# An antibody Fv against a PqqA binding protein

Our target was a PqqA binding protein from Pseudomonadota, possibly just one domain of it. The site we'll look at was largely helical, bordered by a short strand and several loops.

Target sequence: MNSINDCQGELIPSIARHFRFQWEEAQQAYVLLYPEGMVKLNGSAGEILSCCNGSSTVDEIIDTLEKRYPEAGGLSGDIKEFLGVAHGKQWLQFD

Starting Fv: VH: QVQLKQSGPGLVQPSQSLSITCTVSGFSLTSADVHWVRQSPGKGLEWLGVIEFGGPADYNTPFTSRLSINKDNSKSQVFFKMNSLQSNDTAIYYCARNKYLGSYYLDYWGQGTLVTVSA VL: DILLTQSPVILSVSPGERVSFSCRASQSIGNSLHWYQQRTNGSPRLLIKYISTLADGIPSRFSGSGSGTDFTLSINSVESEDIADYYCQQDFIGVITFGAGTKLELK

In silico complex, binder last:
């Protein structure tokens, strides 16, 4: 698995089976829980992963986030890069 | 040219504070995270913390009580402050850049600041 | 915490030889493994990100491989400028840890 940037717009991401995605009040952040520990997510990672519900395509996720942050200017490349990295970390699976 | 330049070396007496300024060029502090890592002969490379492009800082657990990282985006400066130094804090301190969005690899490093804590 | 164990501590090779550096993680870390070079009196320099992707400006004699918990950095024909310490680093859990390093010497 050498290509972390092969994220196509029609793919549908979801949280991988070994992780539980949730808001953690003590951390004031989204986290990924797994058997050996916890990943505390930074703000942008948490927002993107909150859209990875197993129903929305990558293109739909980009559209949602660009509408939410219209002043950010073109998030498509950044979101695809993140999703590829998250897949390589085994946080996400694609269908 | 991406560059990170650090303020000069320091001799610090025990229990005093360390301050280092990292001045960046070739990128904006609003588009990248800046991490701090120190290196000592006994402990090797040790991650201390990060200030994210959006402004929040996060610290490695052993340092949370005495480390503060701040920045001034308009001056392209990151400020590292660590309190209550002891002799085992003697190390070379680095600032280093990371591309944002959930990845922590450090693609450009400052030249390092040697900090010696006297007896 | 995720422990990275590098072996051996020192590698001594002749110029032109192939050399490999081992890094083992205490748990599976997916592709979250990166490699750095540090020459004497220099700062660390990113060599490889995500197991096998060369950073900008890194010569093709460097390569990386591995998966899960076992990772390898290789130099297919060592040059004198490659004398340095080599470190692996993980970023799987949002807290960075580094290996203790492997020193490369020329005979």
């Amino acid at each position: 698995m050498n290509s972390i940037n092969d994220c196509q717009g029609e793919l549908i991401p979801s949280i991988a089976r070994h992780f539980r995605f949730q808001w953690e009040e003590a951390q004031q952040a989204y986290v990924l829980l797994y058997p050996e520990g916890m990943v505390k997510l930074n703000g942008s990672a948490g927002e993107i992963l909150s859209c990875c519900n197993g129903s929305s395509t990558v293109d739909e996720i980009i559209d949602t986030l660009e509408k939410r942050y219209p002043e950010a200017g073109g998030l498509s490349g950044d979101i695809k890069e993140f999703l590829g990295v998250a897949h390589g970390k085994q946080w996400l699976q694609f269908d | 040219q991406v560059q990170l330049k650090q303020s000069g070396p320091g001799l610090v007496q025990p229990s005093q504070s360390l301050s280092i300024t990292c001045t960046v060029s070739g990128f904006s502090l609003t588009s990248a995270d800046v991490h701090w890592v120190r290196q000592s002969p006994g402990k090797g490379l040790e991650w201390l913390g990060v200030i994210e492009f959006g402004g929040p800082a996060d610290y490695n657990t052993p340092f949370t009580s005495r480390l503060s990282i701040n920045k001034d985006n308009s001056k392209s400066q990151v400020f590292f402050k660590m309190n209550s130094l002891q002799s085992n804090d003697t190390a070379i301190y680095y600032c280093a850049r990371n591309k944002y969005l959930g990845s922590y690899y450090l693609d450009y490093w400052g030249q390092g600041t040697l900090v010696t804590v006297s007896a | 915490d995720i422990l990275l164990t590098q072996s051996p501590v020192i590698l001594s090779v002749s110029p032109g030889e192939r050399v490999s550096f081992s890094c083992r993680a205490s748990q599976s870390i997916g592709n979250s493994l990166h490699w750095y070079q540090q020459r004497t009196n220099g700062s660390p320099r990113l060599l490889i990100k995500y197991i096998s992707t060369l950073a900008d400006g890194i010569p093709s004699r460097f390569s990386g491989s591995g998966s899960g918990t076992d990772f390898t950095l290789s130099i297919n024909s060592v040059e004198s400028e490659d004398i340095a310490d080599y470190y692996c680093q993980q970023d799987f859990i949002g807290v960075i840890t580094f290996g203790a390093g492997t020193k490369l010497e020329l005979k």

Every structure and binding effect you'll hear about was computed, not measured. H: and L: mark the binder's heavy and light chains, numbered sequentially along each chain; target residues have no prefix. Each step was compared with the baseline, the best design so far. We began with an Fv that the prediction could not place reliably on the target.

## Around the heavy and light loops

Step 1, H:S103→R with L:D91→L, appeared to impair predicted binding. It made both third CDR loops less acidic or more basic, but with no reliable pose before or after, contacts couldn't explain the result.

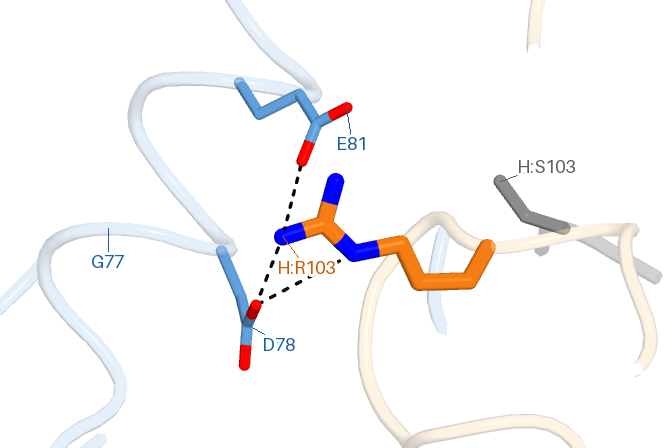
H:S103→R near target G77, D78 and E81, with the old side chain gray, the new one orange and the target blue. Dashes in these pictures mark polar contacts in a single prediction; the text goes by what most predictions agree on, which may be fewer bonds.

Step 2 combined L:Y50→M, L:T53→L and L:D91→N, and in silico it looked like a downgrade. It stripped two hydroxyls from CDR-L2 and a charge from CDR-L3, and the placement stayed uncertain.

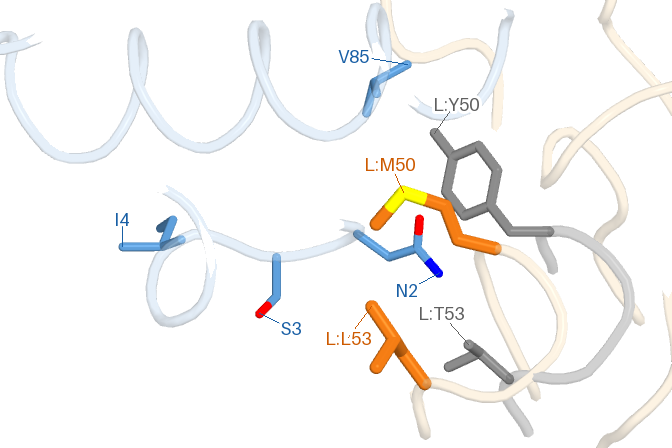
L:Y50→M and L:T53→L near target N2, S3, I4 and V85.

With H:S103→A and L:N31→R in step 3, predicted binding deteriorated. Trimming CDR-H3 and adding a charge to CDR-L1 produced no interface we could trust.

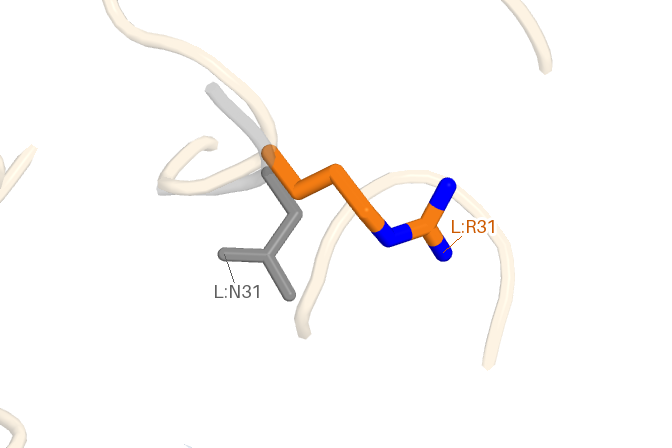
L:N31→R, with no target residue close enough to draw.

Step 4, H:E52→V, L:T53→L and L:F92→I, appeared to weaken modelled binding. All three new side chains were aliphatic, and the Fv still didn't settle.

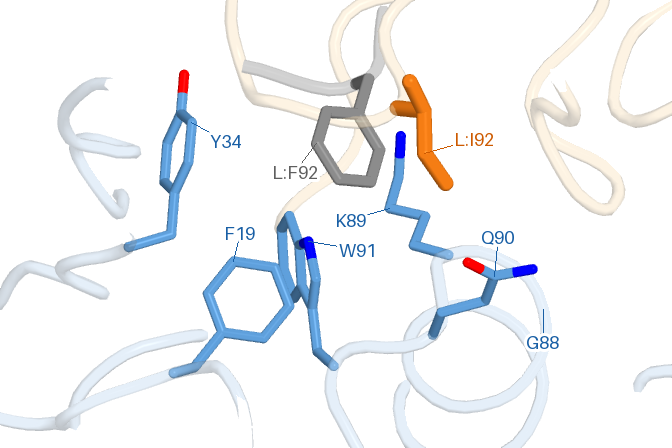
L:F92→I near target F19, Y34, K89 and W91.

Step 5, L:D91→E with L:F92→Q, looked like a wash in silico. Neither the longer acid nor the new amide held a lasting contact, and we kept the starting baseline.

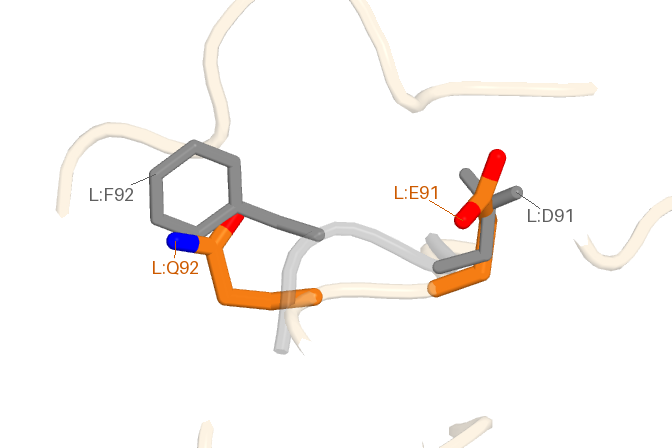
L:D91→E and L:F92→Q, with no target residue close enough to draw.

For step 6, H:E52→R with L:Y50→A, predicted binding fell. One substitution reversed a charge and the other removed a ring, but again there were no dependable contacts to interpret.

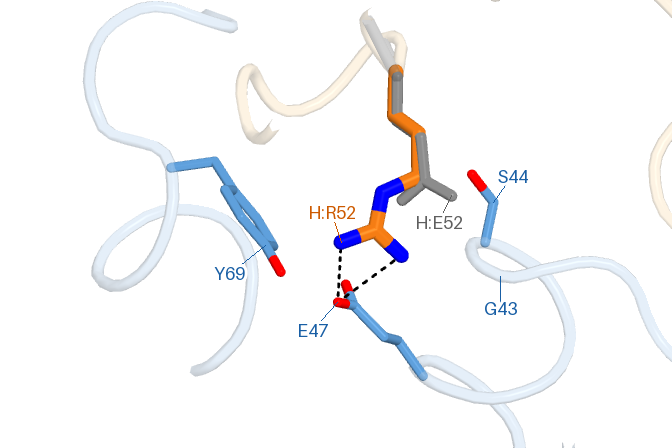
H:E52→R near target G43, S44, E47 and Y69.

## The helical face and the strand beside it

Step 7, H:F53→Y with H:L101→F, appeared to improve predicted binding and became the baseline. Now we had a pose. H:Y53 rested against S44, while H:F101 lay across S44, I48, D78 and F82. A broad ring plausibly suited that partly hydrophobic patch, although the two substitutions shared the credit.

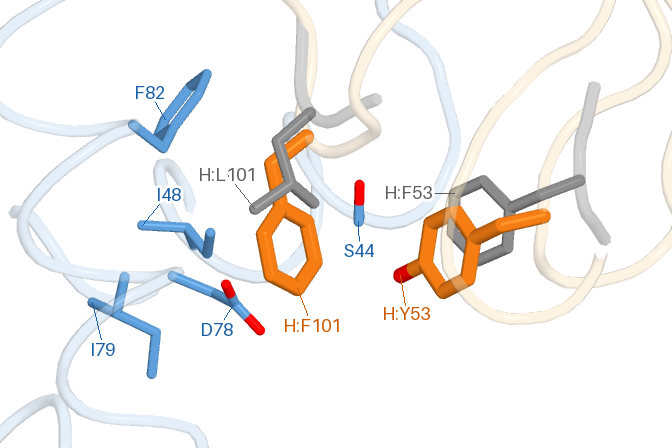
H:F53→Y and H:L101→F near target S44, I48, D78 and F82.

Step 8, L:D91→Y with L:F92→M, came out about even in silico and wasn't kept. L:D91 had made a salt bridge and a backbone hydrogen bond to K89, and L:F92 had leaned on Y34 and K89. Their replacements only grazed N42 and K89, respectively. But the pose shifted, bringing H:Y53 and H:F101 onto Y69, which may have compensated.

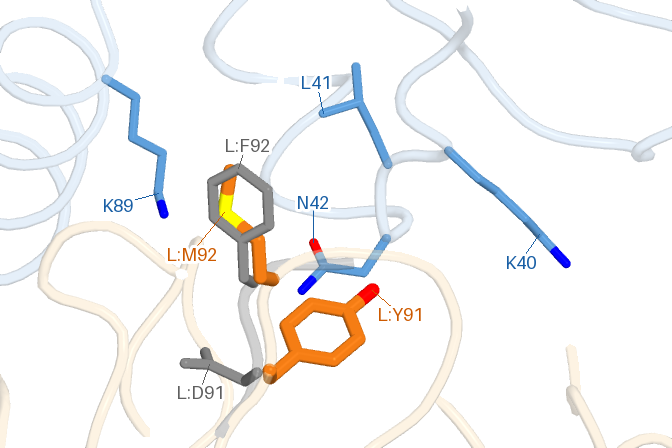
L:D91→Y and L:F92→M near target K40, N42 and K89.

With H:S103→K, L:D91→I and L:I93→L in step 9, predicted binding deteriorated sharply, and the pose became unreliable. Isoleucine couldn't replace the salt bridge to K89, but step 8 had tolerated that loss. The lysine near V85, or reshaping L:I93 where it met Y34 and V39, may have contributed.

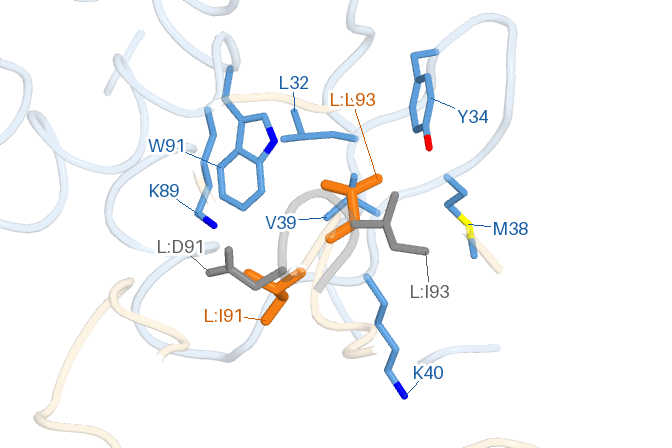
L:D91→I and L:I93→L near target Y34, V39 and K89.

Step 10, H:D58→A with H:G102→Y, appeared to impair predicted binding severely, again leaving no dependable pose. Alanine removed the acid that paired with K40. The glycine had lightly brushed N42, S44, A45, F82 and K89, so a tyrosine probably had little room there.

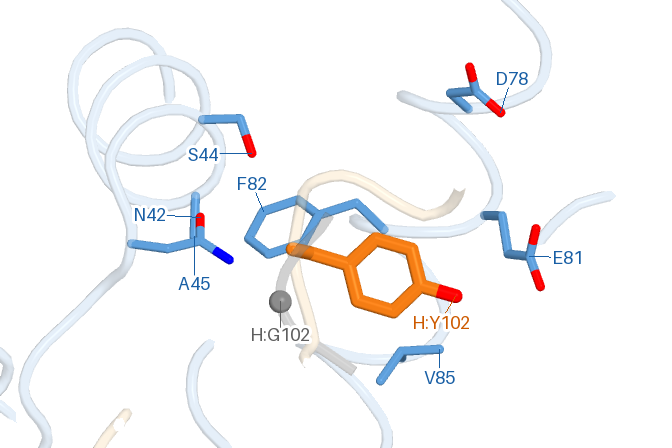
H:G102→Y near target N42, S44, A45 and F82.

## The rim and the CDR-H3 loop

Step 11 brought H:S31→V, H:K99→R and L:N31→Q, and in silico it looked like a major upgrade, giving us a new baseline. Two positions that had lacked stable contacts acquired them: H:V31 nestled against Y69, E71 and A72, and H:R99 formed a salt bridge with D78. L:Q31 left G88 for I4.

The pose moved too. H:T30 gained a hydrogen bond to E71 and H:Y53 one to the G43 backbone, while L:D91 lost its salt bridge. Valine's nonpolar surface and arginine's reach plausibly helped, but no substitution was tested alone.

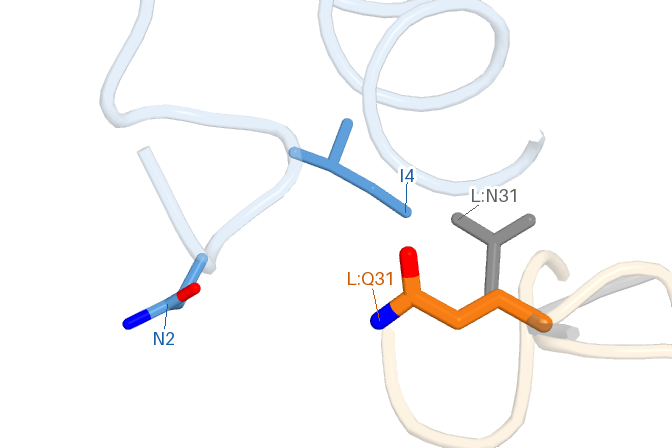
L:N31→Q near target N2 and I4.

For step 12, H:S28→R, H:Y53→N and H:G102→L, predicted binding dropped steeply and the placement became uncertain. H:S28 had only skimmed E71. H:Y53, though, had covered G43, S44 and Y69 and hydrogen-bonded to G43 and E47, a span asparagine was unlikely to match. Leucine may also have crowded the spot where the H:G102 backbone bonded to N42 and S44.

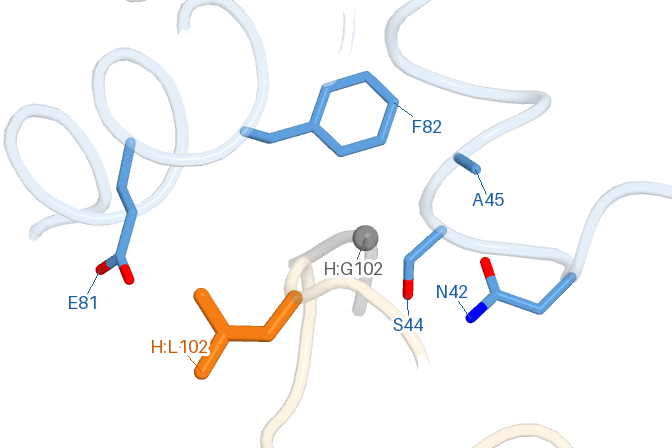
H:G102→L near target N42, S44, A45 and F82.

## The strand edge and the neighbouring helices

Step 13, H:Y104→W with L:I93→S, appeared to strengthen predicted binding and was carried forward. Tryptophan sat against N42, as tyrosine had. L:I93 had by now lost its grip on the target, whereas serine hydrogen-bonded to the K40 backbone, and neighbouring L:G94 added a backbone-to-backbone bond there. A small polar residue may have let the loop approach the strand, offsetting hydrogen bonds lost to E81 and K89, though tryptophan could also have helped.

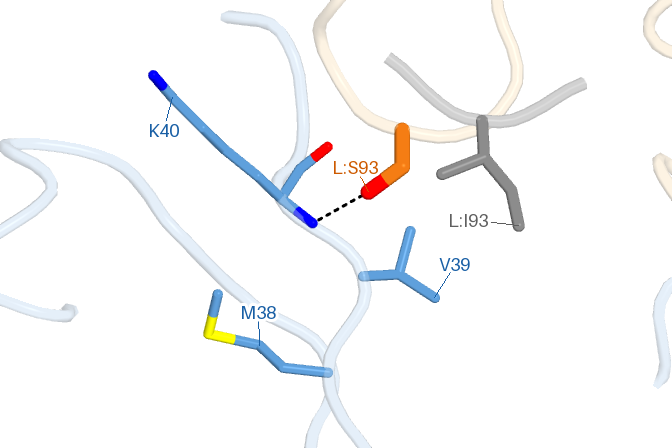
L:I93→S near target M38, V39 and K40.

Step 14, H:G102→A with L:F92→Y, looked like a downgrade in silico. With just one added methyl, H:A102 lost the backbone hydrogen bonds to N42 and S44, suggesting a very tight fit. L:Y92 loosened on V39, and the L:G94 bond to K40 disappeared.

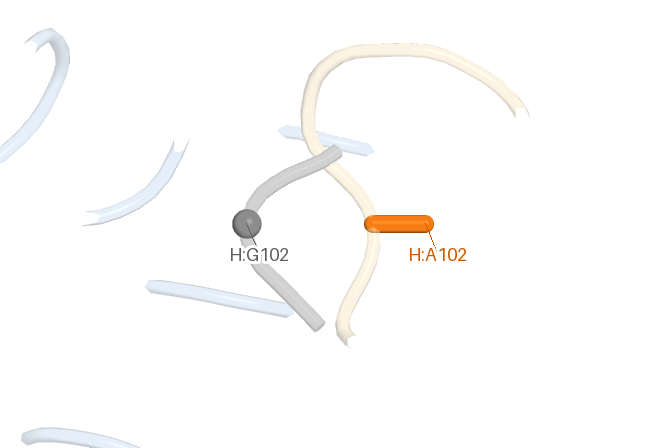
H:G102→A, with no target residue close enough to draw.

With H:Y100→L and L:S32→D in step 15, predicted binding stayed about the same, so the baseline stood. Leucine kept S44 and Y69 but gave up I48, L75 and the hydrogen bond to E47. Aspartate turned a hydrogen bond with K89 into a salt bridge, and H:F101 moved onto S44 and E47. Gains and losses may have cancelled.

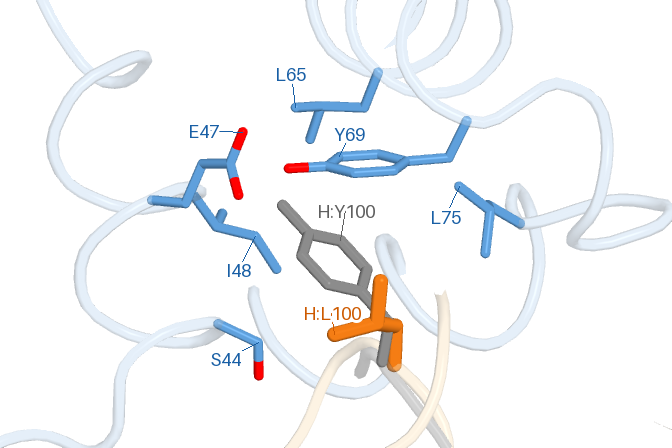
H:Y100→L near target S44, E47, I48, Y69 and L75.

Step 16, L:S32→D with L:F92→Y, appeared to have little effect on predicted binding and wasn't kept. The K89 salt bridge formed again, and the V39 contact weakened again. Since L:Y92 was tolerated here, H:A102 became the likelier culprit in step 14.

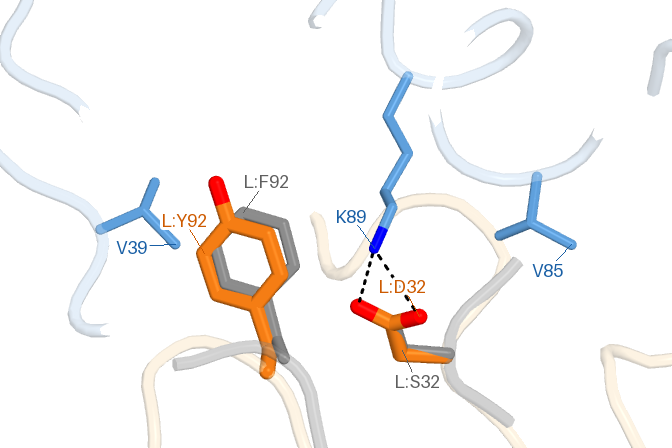
L:S32→D and L:F92→Y near target V39, V85 and K89.

Step 17, H:D58→E with H:G102→R, looked like a large downgrade in silico. Glutamate preserved the K40 salt bridge, and arginine even made a new one with D78. But the glycine's backbone bonds to N42 and S44 vanished, and H:Y100 lost its hold on S44 and E47. The long side chain probably unseated the loop.

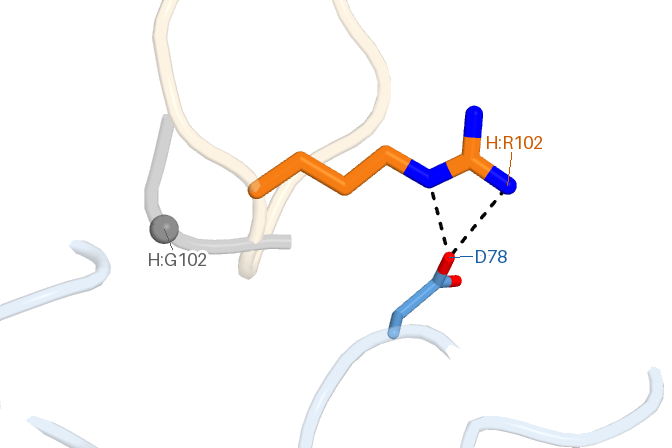
H:G102→R near target D78.

## What this target wanted

The best design was the one from step 13, predicted to bind far better than the start, with a confidently modelled interface. It carried H:S31→V, H:F53→Y, H:K99→R, H:L101→F, H:Y104→W, L:N31→Q and L:I93→S.

Its sequence: VH: QVQLKQSGPGLVQPSQSLSITCTVSGFSLTVADVHWVRQSPGKGLEWLGVIEYGGPADYNTPFTSRLSINKDNSKSQVFFKMNSLQSNDTAIYYCARNRYFGSWYLDYWGQGTLVTVSA VL: DILLTQSPVILSVSPGERVSFSCRASQSIGQSLHWYQQRTNGSPRLLIKYISTLADGIPSRFSGSGSGTDFTLSINSVESEDIADYYCQQDFSGVITFGAGTKLELK

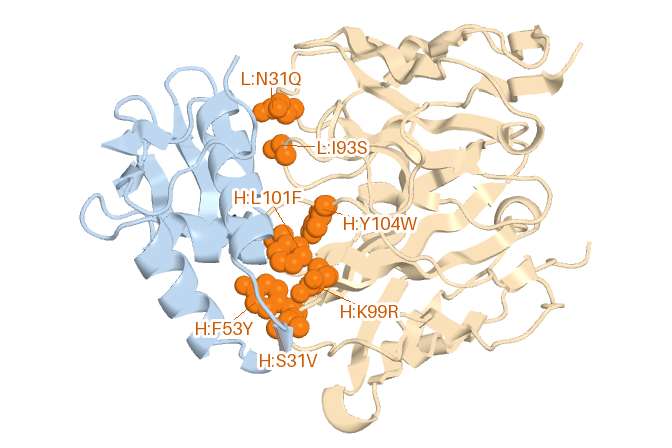
The final complex, target pale blue and binder pale orange, with side chains that differ from the start as orange spheres.

So what did the predictions favor? At the centre, they favored aromatics: H:Y53 and H:Y100 over S44 and Y69 with hydrogen bonds to E47, H:F101 against L75 and D78, and H:W104 against N42. Leucine was tolerated at H:100, at least alongside L:D32. Among these rings they favored glycine at H:102, its backbone bonded to N42 and S44.

At the rim, the preferred design set a small hydrophobe, H:V31, against Y69 and A72, with H:T30 bonded to E71. H:R99 ended up bonded to the A72 backbone, while L:K49 paired with D78 and E81, and L:Y50 covered I4, E81 and V85. Along the strand, the predictions favored an acid at H:58 for the K40 side chain, and small residues, L:S93 and L:G94, for its backbone.

The main thing to avoid was a side chain at H:102. All four replacements came in steps with weaker predicted binding, although each had other substitutions alongside. Nor was a salt bridge enough by itself: the designs that added one to K89 through L:D32 showed no net predicted gain.